# Fitting a minibinder to a cyclophilin-like protein

Let's begin with the surface our binder covers. The target is a cyclophilin-like protein, possibly one domain of a longer chain, and the site is a patch of strands and their neighbouring loops. Its chemistry is mixed, with aromatic rings and aliphatic side chains lying among threonines, glycines and acidic groups.

Here is the target: MATRKIKNGTKIKMHFGSKVIPGILNDSEPSRELISRLPYTVQASRYEFDVCGVMDEPLSFGDEDLVPGWKNGDIDFTTQGDYFTILFDNEENCYGEFVNLGVIDCDPSTMASLKGSFDILIELA

And here is our starting design, a helical minibinder of 68 residues: MSRAERAEELARELKRLGLSPETMVKVVQRRFPEVIGIMQVVLVALILKSAGVSSEEIRQGYRRVAAQ

The predicted pose of the binder on its target:
């Protein structure tokens, strides 16, 4: 399961083609902004430890929304290019700063089978 | 040479050269071709910030590169 835990979050579904990845968004301002846009599509690509893509409508955040590094299973937003990203591996070598939006609600190993590029449709569960 | 040492050296080089943020991003990408995905975005930001580029300029420079 994802390393980070969320209490009282908002359940979502993320569609990678026919594969559906469940998630839970936290109650932060940037997460509420994302929720207000759902259903929302992000074009993203798979890399070694993450799936990421640029959001055409960036999210607003304050300093209180930033966390150091990542944990496996994080659903994050990065301000250094307005990326939506799901980081599912390699947390022991994490670095940088992220806006944590939530976590996937499945084993991060499920993400390992996703290859190539996707139009990720994000919607309320 | 470690990735951290290479990054510091490049930051010093970029600080001297006066390149546009977009060009600096491309330079970092060429110098660290093994760093991909979100790790590249974070590394670019760290190096450019160390070279004296503002967070907003880094953001815009990277978005321009990504749009190509």
């Amino acid at each position: 399961m994802a390393t980070r835990k969320i209490k009282n979050g908002t359940k979502i579904k993320m569609h990678f083609g026919s594969k559906v990845i469940p998630g839970i968004l936290n109650d932060s301002e940037p997460s509420r902004e994302l929720i207000s846009r759902l259903p929302y599509t992000v074009q993203a690509s798979r890399y070694e430890f993450d799936v990421c893509g640029v959001m055409d409508e960036p999210l607003s955040f304050g300093d209180e929304d930033l966390v150091p590094g990542w944990k496996n299973g994080d659903i994050d937003f990065t301000t250094q290019g307005d990326y939506f990203t799901i980081l599912f591996d390699n947390e022991e070598n994490c670095y940088g700063e992220f806006v944590n939006l939530g976590v996937i609600d499945c084993d991060p190993s499920t993400m390992a089978s996703l290859k190539g590029s996707f139009d990720i449709l994000i919607e309320l569960a | 040479m470690s990735r951290a040492e290479r990054a510091e050296e490049l930051a010093r080089e970029l600080k001297r050269l006066g390149l546009s943020p977009e060009t600096m991003v491309k330079v970092v990408q060429r110098r660290f071709p093994e760093v991909i995905g979100i790790m590249q975005v974070v590394l670019v930001a760290l190096i450019l910030k160390s070279a004296g580029v503002s967070s907003e300029e880094i953001r815009q420079g990277y978005r321009r590169v990504a749009a190509q």

Every structure and outcome we discuss is computed, and none has been confirmed by experiment. The starting design cannot be placed on the target with any certainty. We make each mutant from the current lead, the best design up to that point, and judge it against that lead.

## Threonine in place of Ile36

We put threonine in place of Ile36, in a binder loop, and predicted binding is stronger. The binder now has a defined position, with Thr36 just grazing the target's Tyr47 and Glu48. Threonine keeps isoleucine's branched shape but is smaller and carries a hydroxyl, which may suit this partly polar spot. Such light contacts hardly explain the gain, though. This mutant becomes the current lead.

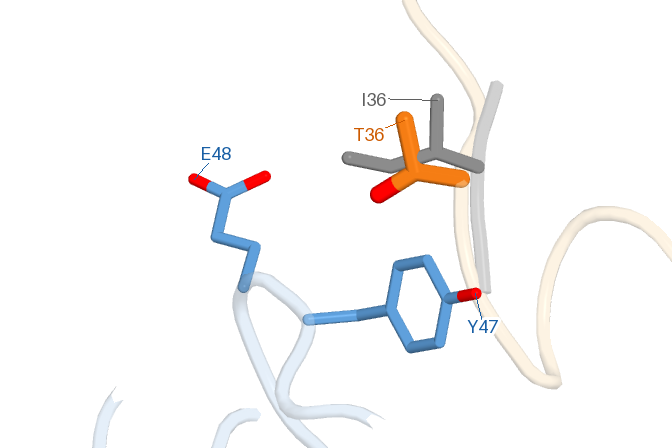
Threonine (orange) in place of the binder's Ile36 (gray), with the target's Tyr47 and Glu48 in blue. The close-ups each come from a single predicted structure, whose polar contacts are dashed; the text follows the consensus of the predictions, so the two can differ.

## Proline in place of Ala45

With proline in place of Ala45, predicted affinity is lower. The alanine sits in the binder's third helix, resting against the target's Gln80, whereas the mutant has no reliable placement. Proline cannot donate a backbone hydrogen bond, so it plausibly distorts the helix. We keep alanine.

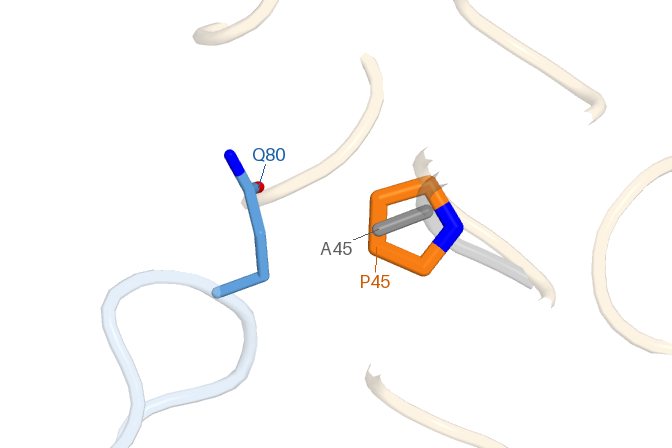
Proline in place of the binder's Ala45, with the target's Gln80.

## Leucine in place of Ala45

Leucine in place of Ala45 weakens predicted binding. Once more the binder's position becomes uncertain, and we cannot follow its contact with the target's Gln80. Leucine is comfortable in helices, so helix breaking cannot readily explain both substitutions. Perhaps this position also has little room. Alanine stays.

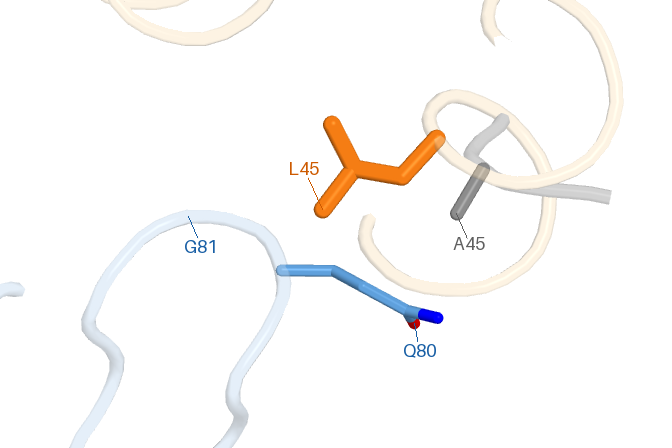
Leucine in place of the binder's Ala45, with the target's Gln80 and Gly81.

## Leucine in place of Ile38

Now take leucine in place of Ile38: predicted affinity is lower. This isoleucine, in the binder's third helix, makes a backbone hydrogen bond to the target's Asp50 and nestles among Asp50, Cys52, Thr78, Tyr83, Thr85 and Leu87, all on the target's strands. With leucine, no convincing complex emerges. The two side chains are isomers that branch at different carbons, so the pocket seems sensitive to shape. The lead is unchanged.

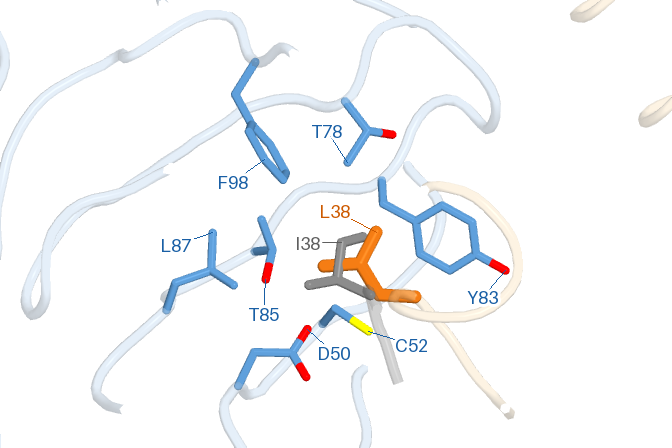
Leucine in place of the binder's Ile38, among target residues including Asp50, Cys52, Tyr83 and Leu87.

## Leucines in place of Met39 and Val42

Leucines in place of both Met39 and Val42 leave predicted binding about the same. Both lie in the binder's third helix. Leu39 keeps methionine's contacts with the target's Trp70 and Tyr95, including the backbone hydrogen bond to Tyr95, and adds Phe49. Leu42 meets the target's Tyr95 and Phe98 as valine does, while the binder's Leu46 loses touch with Tyr95. These aromatic rings apparently accept some variety in their aliphatic partners. Neither mutation is carried forward.

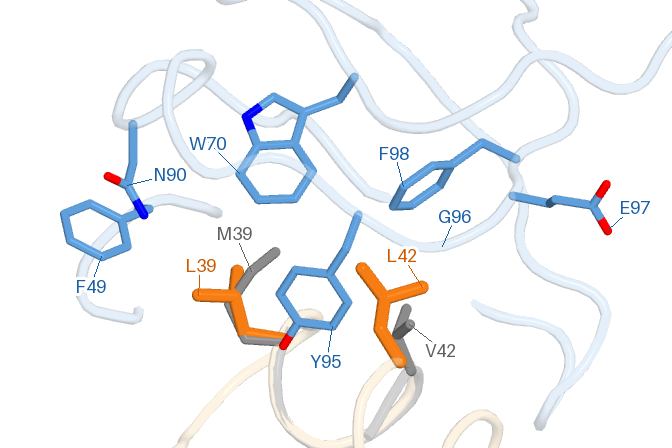
Leucines in place of the binder's Met39 and Val42, with target residues including Phe49, Trp70, Tyr95 and Phe98.

## Isoleucine in place of Thr36, asparagine in place of Ser55

This mutant has isoleucine in place of Thr36 and asparagine in place of Ser55, and its predicted binding is weaker. In the lead, Thr36 brushes the target's Tyr47 and Glu48, and Ser55, in the fourth helix, brushes the target's Gln80. The mutant's placement is unresolved, like that of the starting design. Restoring isoleucine is the likely cause, although asparagine may contribute. We keep neither.

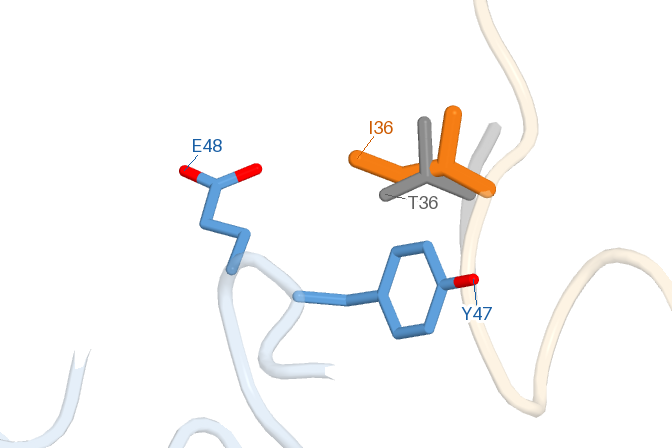
Isoleucine in place of the binder's Thr36, with the target's Tyr47 and Glu48.

## Lysine in place of Gly37, tyrosine in place of Ile38

Combine lysine in place of Gly37 with tyrosine in place of Ile38, and predicted affinity is far lower. The binder's loop glycine lies just within reach of the target's Tyr47, Asp50 and Cys52, beside the pocket that holds isoleucine. Both mutations add bulk, and the binder finds no dependable position. Crowding is a reasonable guess, but this pair cannot tell us which mutation matters. We discard it.

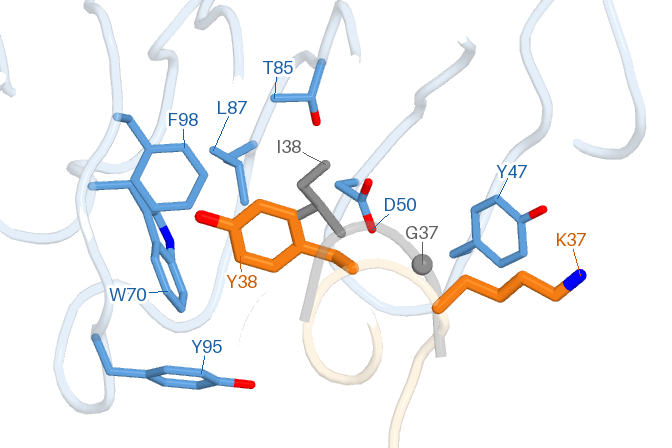
Lysine in place of Gly37 and tyrosine in place of Ile38, overlaid on the earlier binder pose, with target residues including Tyr47, Asp50 and Trp70.

## Tyrosine in place of Ile38

On its own, tyrosine in place of Ile38 makes predicted binding far weaker. Isoleucine's fit against the target's strands gives way to an uncertain arrangement, so tyrosine is enough for a large loss without the lysine. Its rigid ring is probably too large for the pocket. Isoleucine stays.

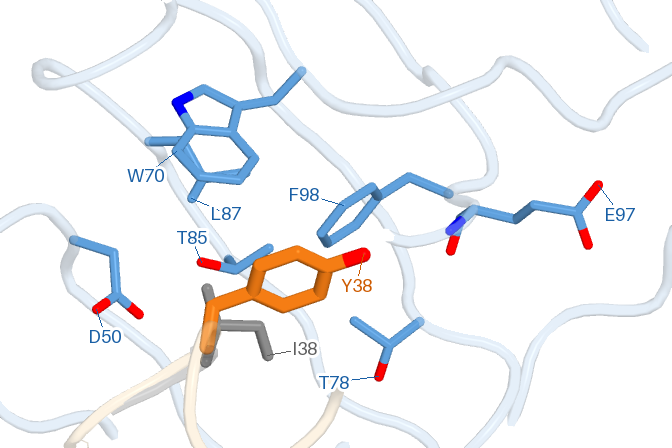
Tyrosine in place of Ile38, overlaid on the earlier binder pose, with target residues including Asp50, Thr78, Thr85 and Leu87.

## Asparagine in place of Ile38, tryptophan in place of Met39

Asparagine in place of Ile38, together with tryptophan in place of Met39, gives much lower predicted affinity. The original pair spans the target's strand pocket and its Trp70 and Tyr95; for the new pair we have no trustworthy contacts. Asparagine may bury a polar amide poorly, and tryptophan may crowd the rings, but we cannot separate the two. Both are dropped.

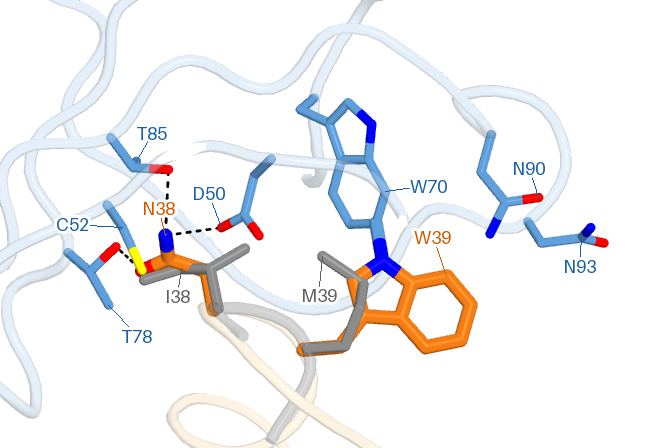
Asparagine in place of the binder's Ile38 and tryptophan in place of its Met39, with target residues including Asp50, Trp70 and Asn90.

## Leucine in place of Ile38, tryptophan in place of Val42

With leucine in place of Ile38 and tryptophan in place of Val42, predicted binding is much weaker. The binder cannot be reliably positioned. We have seen this leucine alone cause a smaller loss, which suggests tryptophan adds harm, perhaps by overfilling valine's space beside the target's Tyr95 and Phe98. The lead stands.

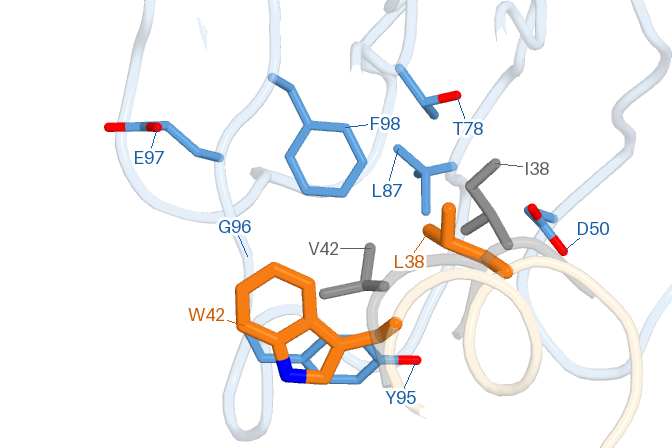
Leucine in place of the binder's Ile38 and tryptophan in place of its Val42, with target residues including Asp50, Leu87, Tyr95 and Phe98.

## Glutamate in place of Ala4, leucine in place of Tyr62

With glutamate in place of Ala4 and leucine in place of Tyr62, predicted affinity is far higher. Position 4, in the binder's first helix, has no lasting contact with the target before or after. In the fourth helix, Tyr62 leans on the target's Tyr83, whereas Leu62 lies against the target's Gln80 and Gly81. Elsewhere, the binder's Met39 gains the target's Phe49, and the binder's Val41 lets go of Gln80.

The smaller leucine may let the helix settle against that target loop. Still, neither mutation is tested alone, and glutamate could act indirectly. Both join Thr36 in the current lead.

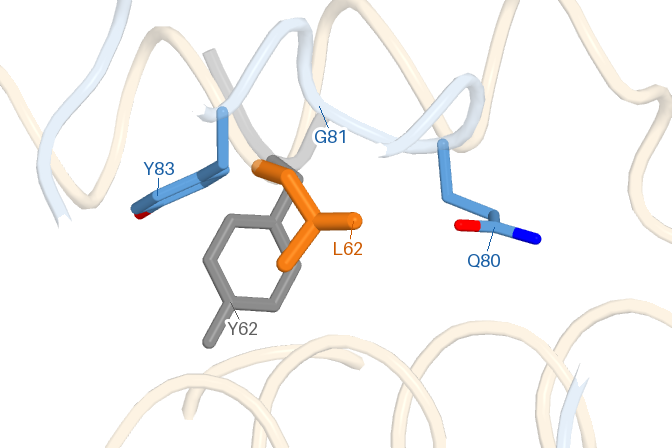
Leucine in place of the binder's Tyr62, with the target's Gln80, Gly81 and Tyr83.

## Lysine in place of Val42, proline in place of Arg63

Lysine in place of Val42 and proline in place of Arg63 greatly weaken predicted binding. In the lead, Val42 touches the target's Tyr95 and Phe98. The binder's Arg63 forms a salt bridge with the target's Asp82, touches its Gly81 and hydrogen bonds to the backbone of its Met55. The mutant yields no credible complex. A charge among aromatic rings could be responsible, as could a proline that removes those polar links and strains the fourth helix. We take neither forward.

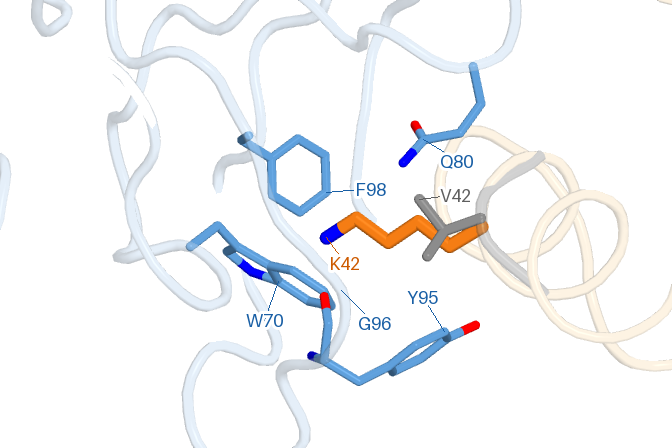
Lysine in place of Val42, overlaid on the earlier binder pose, with target residues including Trp70, Tyr95 and Phe98.

## Serine in place of Met39, tyrosine in place of Arg59

Next come serine in place of Met39 and tyrosine in place of Arg59, and predicted affinity is much lower. Serine retains the backbone hydrogen bond to the target's Tyr95 but gives up the packing against Phe49, Trp70 and Tyr95. In the binder's fourth helix, Tyr59 trades arginine's salt bridge with the target's Asp82 for a hydrogen bond, and touches Gly81 instead of Gln80. The binder's Leu62 and Arg63 also lose their respective links to the target's Gly81 and Met55. Either the lost packing or the lost charge pairing could matter, and we keep the lead.

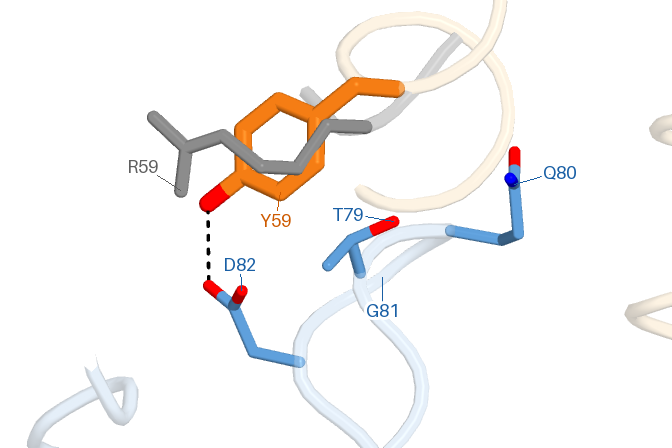
Tyrosine in place of the binder's Arg59, with the target's Thr79, Gln80, Gly81 and Asp82.

## Lysine in place of Ile38

For lysine in place of Ile38, predicted binding is far weaker. You might imagine lysine pairing with the target's Asp50, but the binder has no well-defined position at all. Burying a charge where isoleucine meets the target's Cys52, Tyr83 and Leu87 probably costs too much. We set this mutant aside.

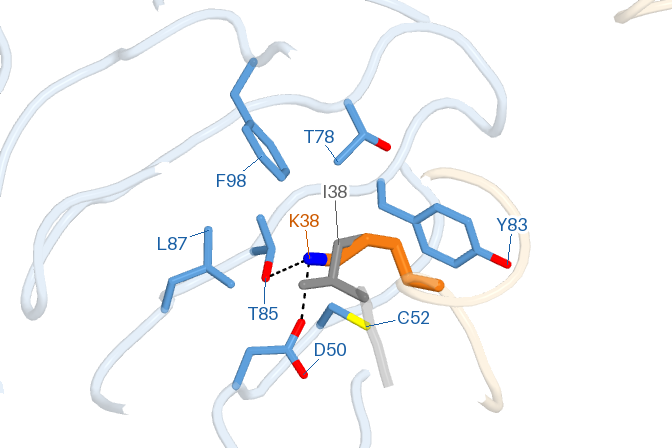
Lysine in place of the binder's Ile38, with target residues including Asp50, Cys52, Tyr83 and Leu87.

## Methionine in place of Thr36, tyrosine in place of Arg59

Pairing methionine in place of Thr36 with tyrosine in place of Arg59 lowers predicted affinity sharply. In the current lead, Thr36 rests against the target's Tyr47, which methionine only skims. Tyr59 again replaces the salt bridge to the target's Asp82 with a hydrogen bond, and the binder's Leu62 and Arg63 lose the same links as before. That repetition points toward the loss of arginine, although we never see it in isolation. Neither mutation is kept.

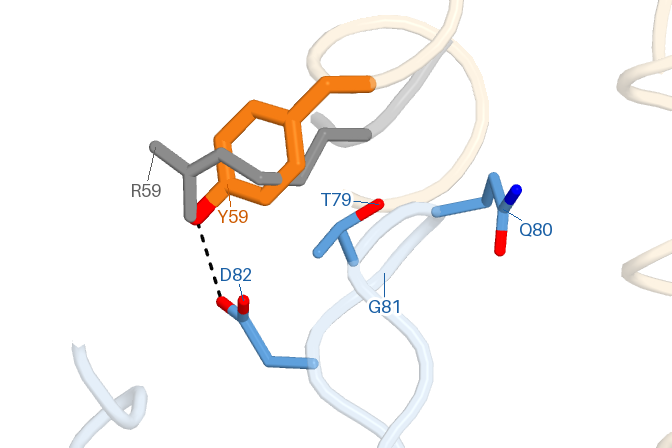
Tyrosine in place of the binder's Arg59, beside the target's Thr79 through Asp82.

## Histidine in place of Ile38, serine in place of Ala45

When we put histidine in place of Ile38 and serine in place of Ala45, predicted binding is much weaker. Histidine occupies the pocket and hydrogen bonds to the target's Asp50 and Thr78, but loses Leu87 and the backbone bond to Asp50. Serine preserves alanine's contact with the target's Gln80.

The wider interface shifts too. The binder's Arg3 and Leu43 pick up the target's Tyr95, and Val41 regains the target's Gln80. Meanwhile the binder loses Met39's backbone bond to Tyr95, Arg59's packing against Asp82 and Leu62's contact with Gly81. A polar ring in the pocket may unseat the binder, though serine's share is unknown. The lead stands.

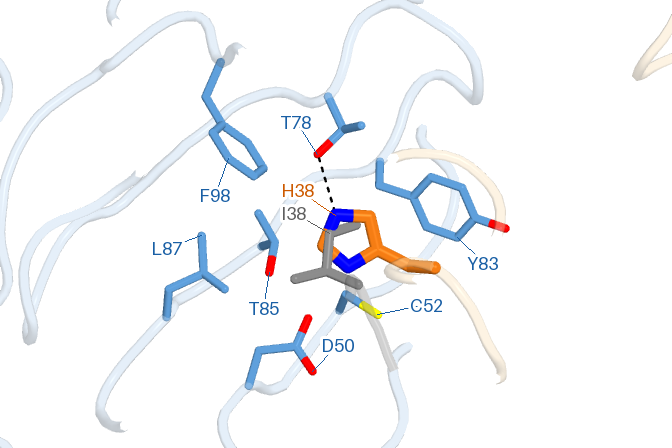
Histidine in place of the binder's Ile38, with target residues including Asp50, Thr78, Tyr83 and Leu87.

## Methionine in place of Ile38, isoleucine in place of Met39

Swap two neighbours, with methionine in place of Ile38 and isoleucine in place of Met39, and predicted affinity is far lower. Met38 keeps all of isoleucine's contacts and also reaches the target's Phe98. Ile39 holds on to the target's Trp70 and Tyr95, backbone bond included, but loses Phe49. These modest changes do not explain so large a loss, and we cannot assign it to either mutation. The swap is dropped.

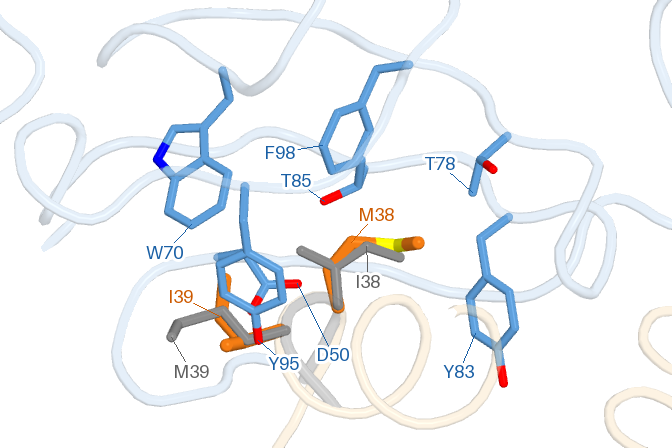
Methionine in place of the binder's Ile38 and isoleucine in place of its Met39, with target residues including Asp50, Trp70, Tyr95 and Phe98.

## The resulting design

Our best design has glutamate in place of Ala4, threonine in place of Ile36 and leucine in place of Tyr62. Its predicted binding is far stronger than that of the starting design, and its interface is modelled with confidence.

Here is its sequence: MSREERAEELARELKRLGLSPETMVKVVQRRFPEVTGIMQVVLVALILKSAGVSSEEIRQGLRRVAAQ

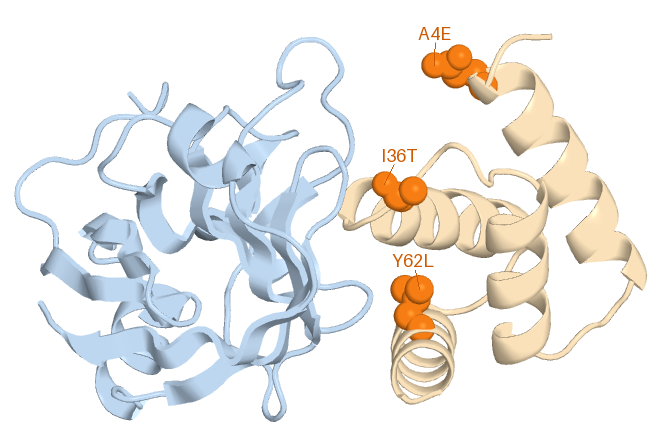
The whole final complex, with the target pale blue, the binder pale orange and the side chains that differ from the start as orange spheres.

So what does this target want from a binder? In the pocket on its strands, the predictions favor isoleucine at binder position 38, with a backbone hydrogen bond to the target's Asp50. Every mutant that replaces it has lower predicted affinity, even the one with leucine alone. Against the target's Phe49, Trp70, Tyr95 and Phe98, they favor medium-sized hydrophobic side chains at binder positions 39 and 42, where methionine and valine do about as well as two leucines. The binder's Val41 and Leu46 extend that face to the target's Tyr83 and Tyr95, though neither is varied here.

Around the target's loops, the predictions favor threonine at binder position 36, beside Tyr47, and a small alanine at 45, beside Gln80. They also favor a fourth helix that offers Leu62 to the target's Gln80 and Gly81, and positively charged Arg59 and Arg63 to its Asp82, although that evidence comes from paired mutations.

They disfavor aromatic, polar or charged residues at binder position 38, and proline or extra bulk at 45. More tentatively, they argue against serine or tryptophan at 39, lysine or tryptophan at 42, and giving up either arginine.